# Fitting a nanobody to a bacteriocin immunity protein

A lone tyrosine is the only aromatic residue at this site, a mostly helical surface of a bacteriocin immunity protein from Lactobacillales. The binder is a nanobody. All structures and outcomes here come from computation, and none has been confirmed by experiment.

Target: MMESQKAEEMMDQISQAYGDKEIQELPEVQKFLLVNAQLLEKTEACGLVATKICKEIALYAFSHQRSFPKALGELHSQLKHEAMKYDATAMAAILLPVWF

Starting nanobody: QVQLVESGGGLVQAGDSLRLSCAASGLTISDYNMGWFRQAPGREREFVASIRKSGRTLYGTDSVKGRFAISRDNAKNTMYLQMNSLKPEDTAVYYCAALGILIIGYDALYWGQGTQVTVSS

Backbone model:
Amino acid sequence: MMESQKAEEMMDQISQAYGDKEIQELPEVQKFLLVNAQLLEKTEACGLVATKICKEIALYAFSHQRSFPKALGELHSQLKHEAMKYDATAMAAILLPVWF
Amino acid sequence: QVQLVESGGGLVQAGDSLRLSCAASGLTISDYNMGWFRQAPGREREFVASIRKSGRTLYGTDSVKGRFAISRDNAKNTMYLQMNSLKPEDTAVYYCAALGILIIGYDALYWGQGTQVTVSS
């Protein structure tokens, strides 16, 4: 199913975050990563998936200001360019809060 | 019934090479993402390398990424790990696994029983 090089690279990035020790202890983070990995596998819609993940990370960062996992920040950094290309109007929704 | 059987482990000296094999039965490896993991005494199991159905590879650390190469032979239903320039810190039990879409650790569908690799200085 998943044949595009971009989609496979994005799946590797999601997988590395999913395997992070800190994220392994956070079921809600694991859940949104898995749901979006499944969407990426089914659709190969890299822009859509990058946007959805970045939005979830931003929401998580807003509600977890002092306990924000470093690996989520790394994933956000890896995906944000693709997300912003896909939906420039989502820019405010996918940016991390300034206190990070 | 699904079985993954590792072989090719042993005692070698630092600088040597070793090739591990993972022979599969009860599943067709070309239908799965496949991976190698290792566990040293007193340490947690760690990701070494994976190969997706497409052939795309991923390696766990920079140290492994220059020295180890994962591959597979679909006709023999066997996956391999070529380990070059072995170091004492590579000493561990090596496991093969059949993986889901998230290829690190928690998504393993099947595990092998492991093969010991010991690297002496």

Residues are numbered sequentially along each chain, without an antibody numbering scheme. Each trial mutates the running best, initially the starting nanobody.

## Trial 1

Binder Lys53 in CDR2 and Leu109 in CDR3 make no steady target contact. Are p.Lys53Arg and p.Leu109Asp likely to reinforce the interaction?

Prediction: No, they likely undermine it. The variant has no reliable pose, and the contacts do not explain why.

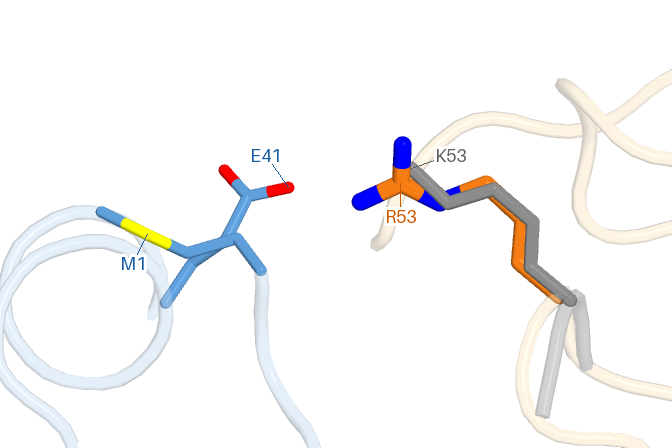
The p.Lys53Arg mutation is laid onto the earlier pose near target Met1 and Glu41, with the old side chain gray, the new one orange and target residues blue. Dashes in these pictures mark polar contacts in a single prediction; the text goes by what most predictions agree on, which may be fewer bonds.

## Trial 2

In CDR2, Ser54 hydrogen-bonds to target Glu8, while Arg56 lies against target Glu8 and Glu9 and forms a salt bridge with Asp12. What do p.Ser54Gly and p.Arg56Pro do to the interaction?

Prediction: They loosen it greatly, leaving the pose uncertain. Removing both a hydroxyl and a positive charge probably deprives this acidic patch of partners.

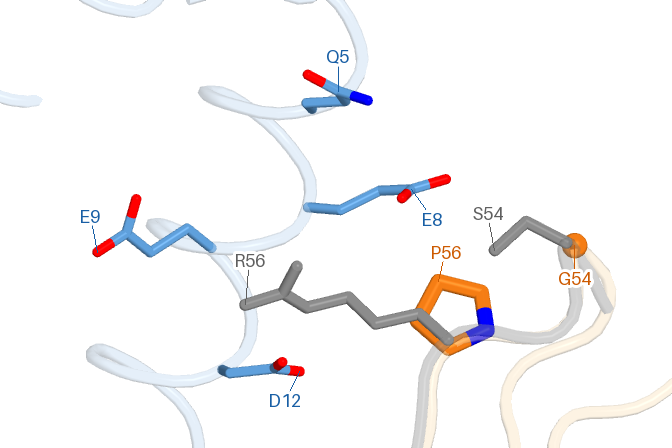
The p.Ser54Gly and p.Arg56Pro mutations appear with target Glu8, Glu9 and Asp12.

## Trial 3

Arg52 in CDR2 touches target Met11 and pairs with Asp12; Ile104 in CDR3 rests on target Gln16 and Gly19. Consider p.Arg52Asn with p.Ile104Tyr. Do they raise, lower or preserve binding?

Prediction: They lower it sharply. No dependable pose emerges. Asparagine cannot form the salt bridge, and a tyrosine ring may be too bulky against the helix.

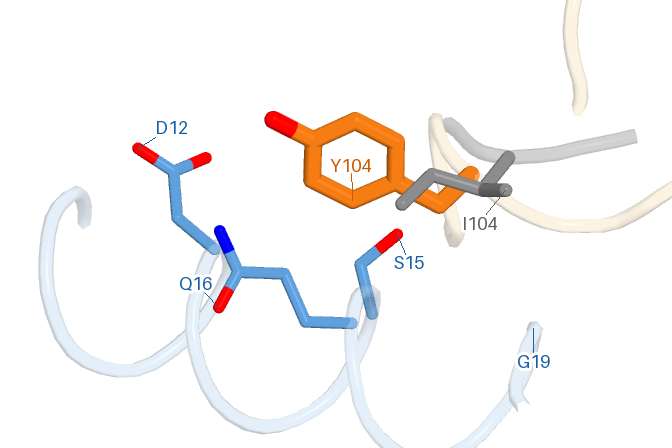
The p.Ile104Tyr mutation is shown beside target Gln16 and Gly19.

## Trial 4

Leu58 in CDR2 touches target Asp12, and Leu102 in CDR3 nestles among target Ile14, Ser15, Tyr18, Leu34 and Ala37. Claim: the p.Leu58Ile, p.Leu102Gly variant and the running best bind about equally. True or false?

Prediction: False; the variant binds far worse and cannot be placed with confidence. Glycine would leave a largely hydrophobic pocket empty, though the change at 58 may contribute.

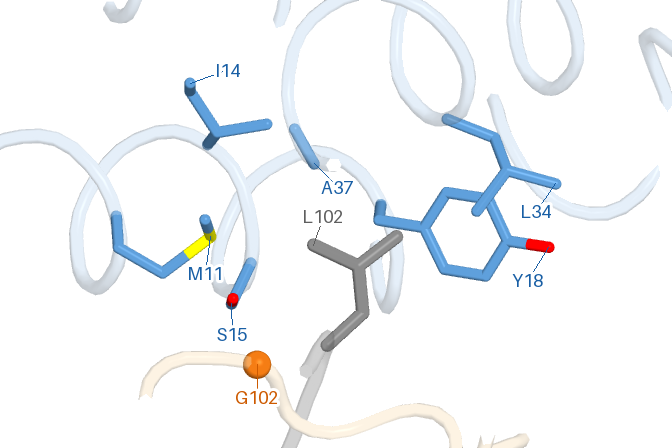
The p.Leu102Gly mutation is shown among target Ile14, Tyr18, Leu34 and Ala37.

## Trial 5

Binder Ser54 bonds to target Glu8, and binder Ile104 meets target Gln16 and Gly19. Is the p.Ser54Asn, p.Ile104Leu variant a stronger or weaker binder than the running best?

Prediction: Much weaker, with no trustworthy pose. Both swaps look mild, but a longer polar group or a shifted branch may fit poorly against a helix.

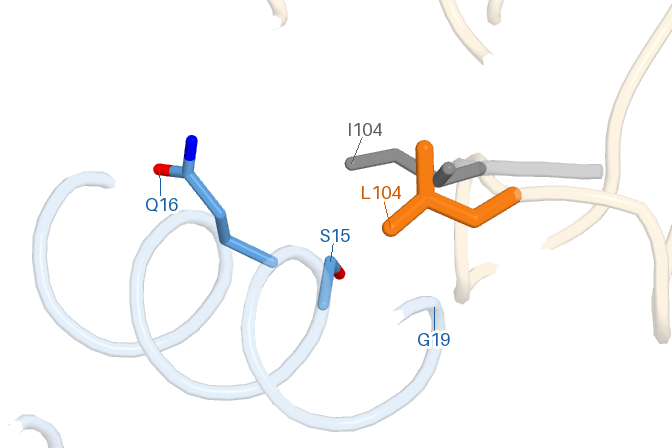
The p.Ile104Leu mutation appears with target Ser15, Gln16 and Gly19.

## Trial 6

In CDR3, Ile104 contacts target Gln16 and Gly19, and Tyr106 contacts target Gln24. What happens to binding when the binder carries p.Ile104Met and p.Tyr106Pro?

Prediction: Binding probably improves greatly, and this variant becomes the running best. Met104 adds target Ser15 to the earlier contacts, while Pro106 keeps Gln24 and reaches Tyr18. Binder Arg52 and the Leu102 backbone gain hydrogen bonds to target Ser15, and binder Arg56 now packs against Asp12.

Flexible methionine may mold itself to the helix, where Gly19 leaves room, while proline may stiffen the loop. Neither can be credited alone.

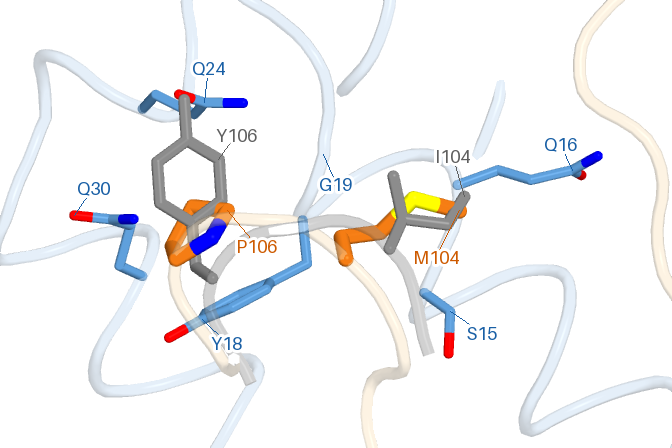
The p.Ile104Met and p.Tyr106Pro mutations appear with target Ser15, Gln16, Tyr18, Gly19 and Gln24.

## Trial 7

Binder Leu58 now rests on target Gln16, and Asp107 in CDR3 grazes target Tyr18. Are p.Leu58Lys and p.Asp107Phe likely to reinforce the interaction?

Prediction: No, they likely undermine it badly. Lys58 touches target Asp12, Phe107 lies against Tyr18, and a few contacts appear elsewhere. However, the hydrogen bonds from binder Arg52 and Leu102 to target Ser15 disappear, as does Arg56's packing on Asp12. A new bond from the Ile103 backbone to Ser15 suggests a shift in register that the added contacts fail to repay.

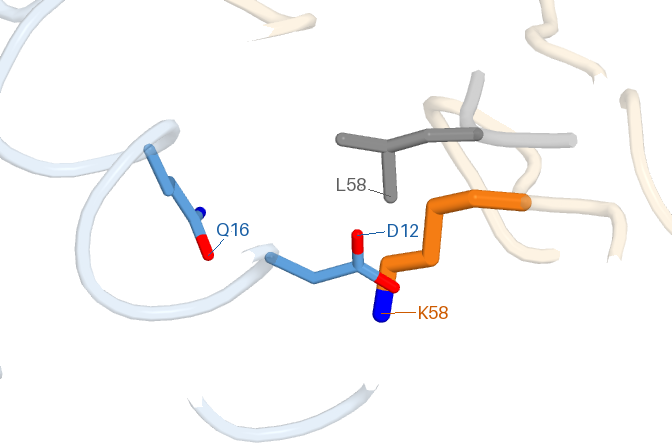
The p.Leu58Lys mutation is shown near target Asp12 and Gln16.

## Trial 8

Binder Leu58 contacts target Gln16, while Leu102 fills its pocket and bonds through its backbone to target Ser15. What do p.Leu58Phe and p.Leu102Ile do to the interaction?

Prediction: They loosen it greatly, and the pose becomes doubtful. Isoleucine is as hydrophobic as leucine but branches nearer the backbone, so shape may matter. The ring at 58 could also be responsible.

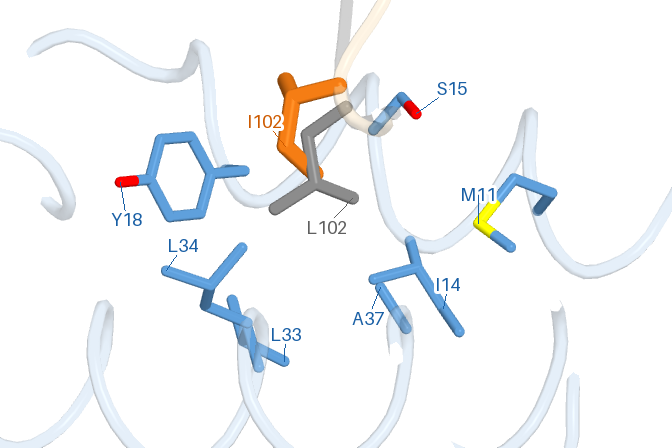
The p.Leu102Ile mutation is shown among target Ile14, Ser15, Tyr18 and Leu34.

## Trial 9

Binder Arg56 spans target Glu8, Glu9 and Asp12, and Leu102 occupies the pocket beside target Tyr18. Do p.Arg56His and p.Leu102Gln raise, lower or preserve binding?

Prediction: They lower it sharply, with no convincing pose. Histidine is shorter than arginine and mostly uncharged, while glutamine would bring a polar amide into greasy surroundings.

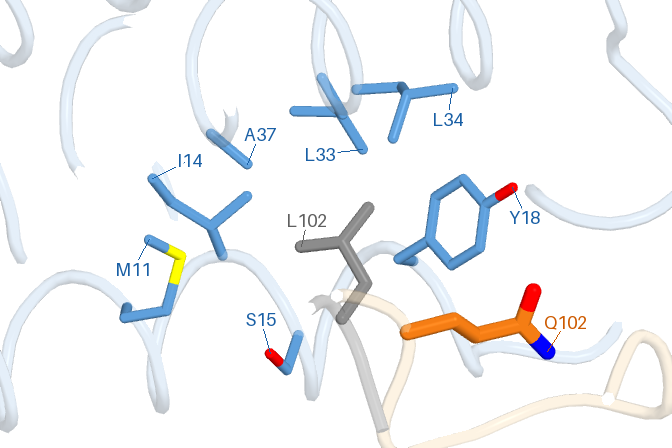
The p.Leu102Gln mutation is laid onto the earlier pose near target Ile14, Tyr18 and Leu34.

## Trial 10

Binder Lys53 just brushes target Met1, and Ile103 in CDR3 touches target Ser15. Claim: the p.Lys53Arg, p.Ile103Leu variant and the running best bind about equally. True or false?

Prediction: False; the variant binds better and becomes the running best. Both new residues keep the old contacts, and binder Met104 now reaches target Tyr18. Leucine may let CDR3 settle more snugly, but its effect is not isolated. Arg53 also appeared in the weaker variant of trial 1, so it guarantees no gain.

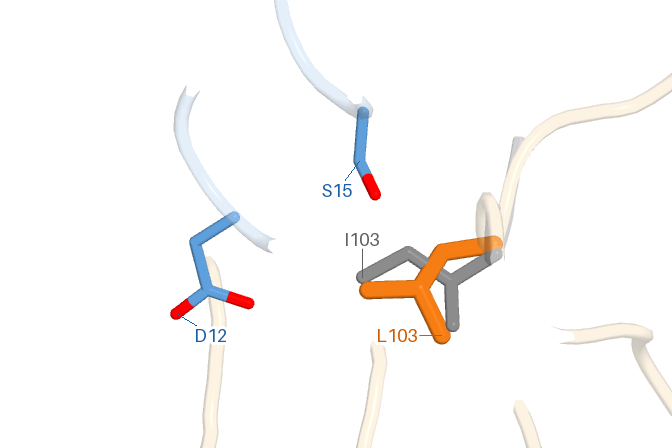
The p.Ile103Leu mutation appears with target Asp12 and Ser15.

## Trial 11

Binder Arg53 skims target Met1, and Ile101 in CDR3 lies against target Ala37 and Gln38. Is the p.Arg53Tyr, p.Ile101Val variant a stronger or weaker binder than the running best?

Prediction: Much weaker, and its placement is unreliable. Valine is one carbon smaller and may cover that helix less well, though the tyrosine could also disturb CDR2.

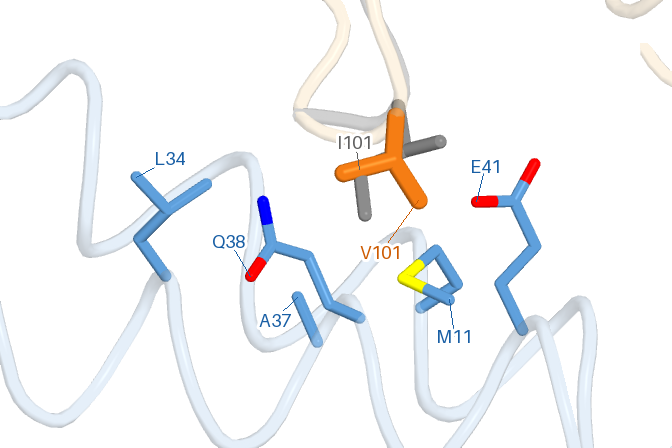
The p.Ile101Val mutation is shown near target Ala37, Gln38 and Glu41.

## Trial 12

Binder Arg53 makes only glancing contact with target Met1, while Ser54 hydrogen-bonds to target Glu8. What happens to binding with p.Arg53His and p.Ser54Met?

Prediction: Binding probably deteriorates severely. His53 has no lasting contact, Met54 hardly meets Glu8, and binder Pro106 loses target Tyr18. Methionine cannot replace the hydroxyl's hydrogen bond, which plausibly explains part of the loss.

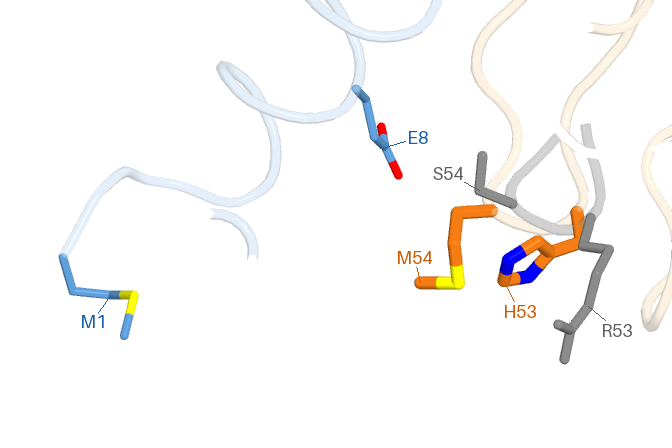
The p.Arg53His and p.Ser54Met mutations appear with target Met1 and Glu8.

## Trial 13

Binder Ile101 covers target Ala37 and Gln38, and Leu102 holds both its pocket and a backbone bond to target Ser15. Are p.Ile101Leu and p.Leu102Pro likely to reinforce the interaction?

Prediction: No, they likely undermine it badly, and no credible pose remains. Proline lacks leucine's reach and constrains the backbone, while different branching at 101 may worsen the fit.

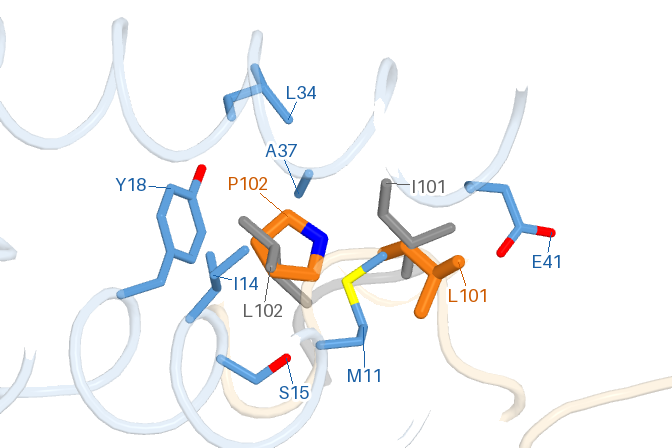
The p.Ile101Leu and p.Leu102Pro mutations appear with target Ser15, Tyr18, Leu34 and Ala37.

## Trial 14

Binder Ser54 bonds to target Glu8, and Met104 stretches across target Ser15, Tyr18 and Gly19. What do p.Ser54Thr and p.Met104Leu do to the interaction?

Prediction: They loosen it greatly. Thr54 keeps the hydrogen bond and also packs against Glu8, while Leu104 trades Tyr18 for Gln16. The backbone bond to target Ser15 moves from binder Leu102 to Leu103, Pro106 loses Tyr18, and Arg56 stops packing on Asp12.

As in trial 7, CDR3 seems to slip. Leucine's branch may be responsible, but both trials with Leu104 also changed Ser54.

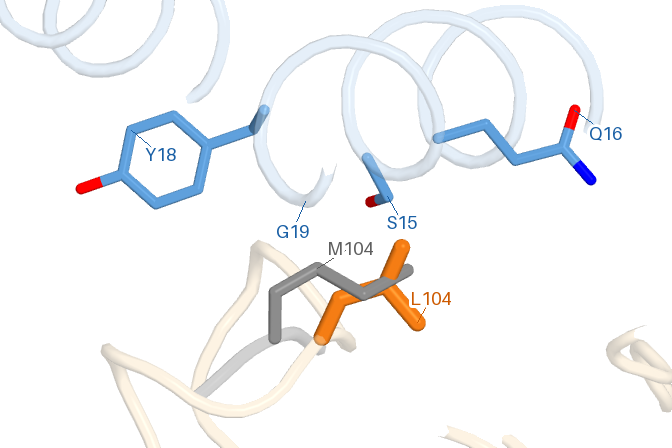
The p.Met104Leu mutation is shown beside target Ser15, Gln16, Tyr18 and Gly19.

## Trial 15

Binder Ser54 engages target Glu8, and Leu102 sits among target Ile14, Tyr18 and Leu34. Do p.Ser54Gly and p.Leu102Ser raise, lower or preserve binding?

Prediction: They lower it sharply, leaving no well-defined pose. The pair probably sacrifices both a hydrogen bond and hydrophobic burial.

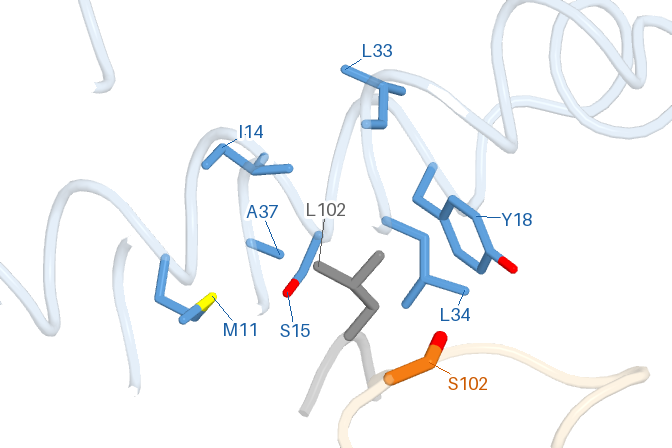
The p.Leu102Ser mutation is laid onto the earlier pose near target Ile14, Tyr18 and Leu34.

## Trial 16

Binder Leu58 touches target Asp12 and Gln16, and Ile101 touches target Ala37 and Gln38. Claim: the p.Leu58Tyr, p.Ile101Tyr variant and the running best bind about equally. True or false?

Prediction: False; the variant binds far worse, and its pose is unresolved. Either ring may crowd a surface that accommodated an aliphatic side chain.

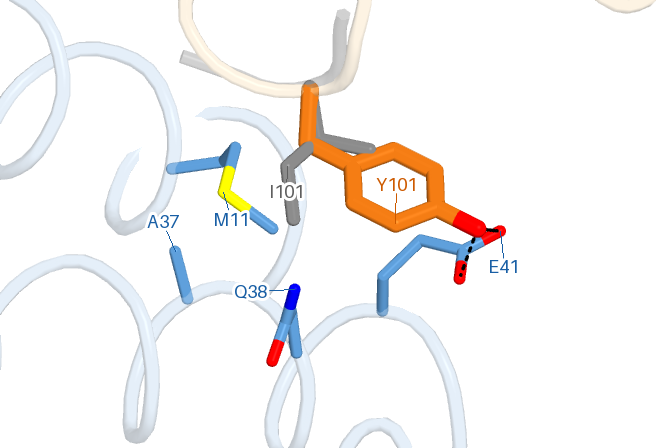
The p.Ile101Tyr mutation appears with target Ala37, Gln38 and Glu41.

## The overall best

The design from trial 10 carries p.Lys53Arg, p.Ile103Leu, p.Ile104Met and p.Tyr106Pro. It has a confidently modelled interface and is predicted to bind far better than the start.

Final nanobody: QVQLVESGGGLVQAGDSLRLSCAASGLTISDYNMGWFRQAPGREREFVASIRRSGRTLYGTDSVKGRFAISRDNAKNTMYLQMNSLKPEDTAVYYCAALGILLMGPDALYWGQGTQVTVSS

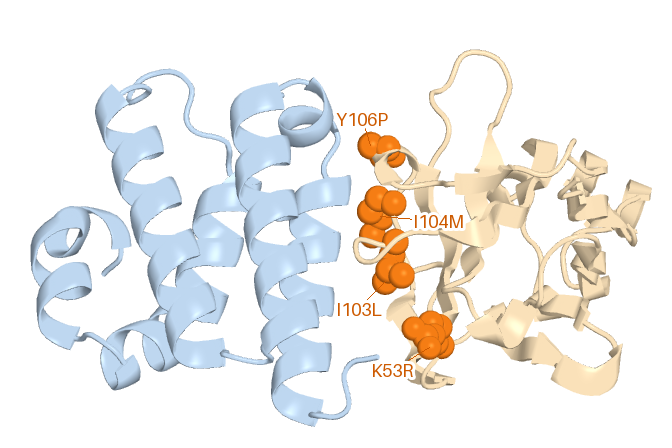
The whole complex shows the target in pale blue and the binder in pale orange, with side chains that differ from the start as orange spheres.

## What this target wants

Because mutations came in pairs, preferences at single positions are inferences.

In CDR3, the predictions favor Leu102 in the pocket beside target Tyr18, with its backbone bonded to target Ser15. Around it they favor Ile101 against target Ala37 and Gln38, Leu103 against Ser15, and flexible Met104 with compact Pro106, both reaching Tyr18.

In CDR2, they favor long, positive Arg52 and Arg56 for target Asp12, the small hydroxyl of Ser54 for Glu8, and aliphatic Leu58 over Asp12 and Gln16. Framework Glu44, never mutated, keeps a salt bridge with target Lys21.

The predictions argue against replacing Leu102 or Ser54 even with close relatives, giving up either arginine, or placing aromatic rings at 58, 101 or 104. They also disfavor changes that add contacts while displacing the hydrogen bonds to target Ser15.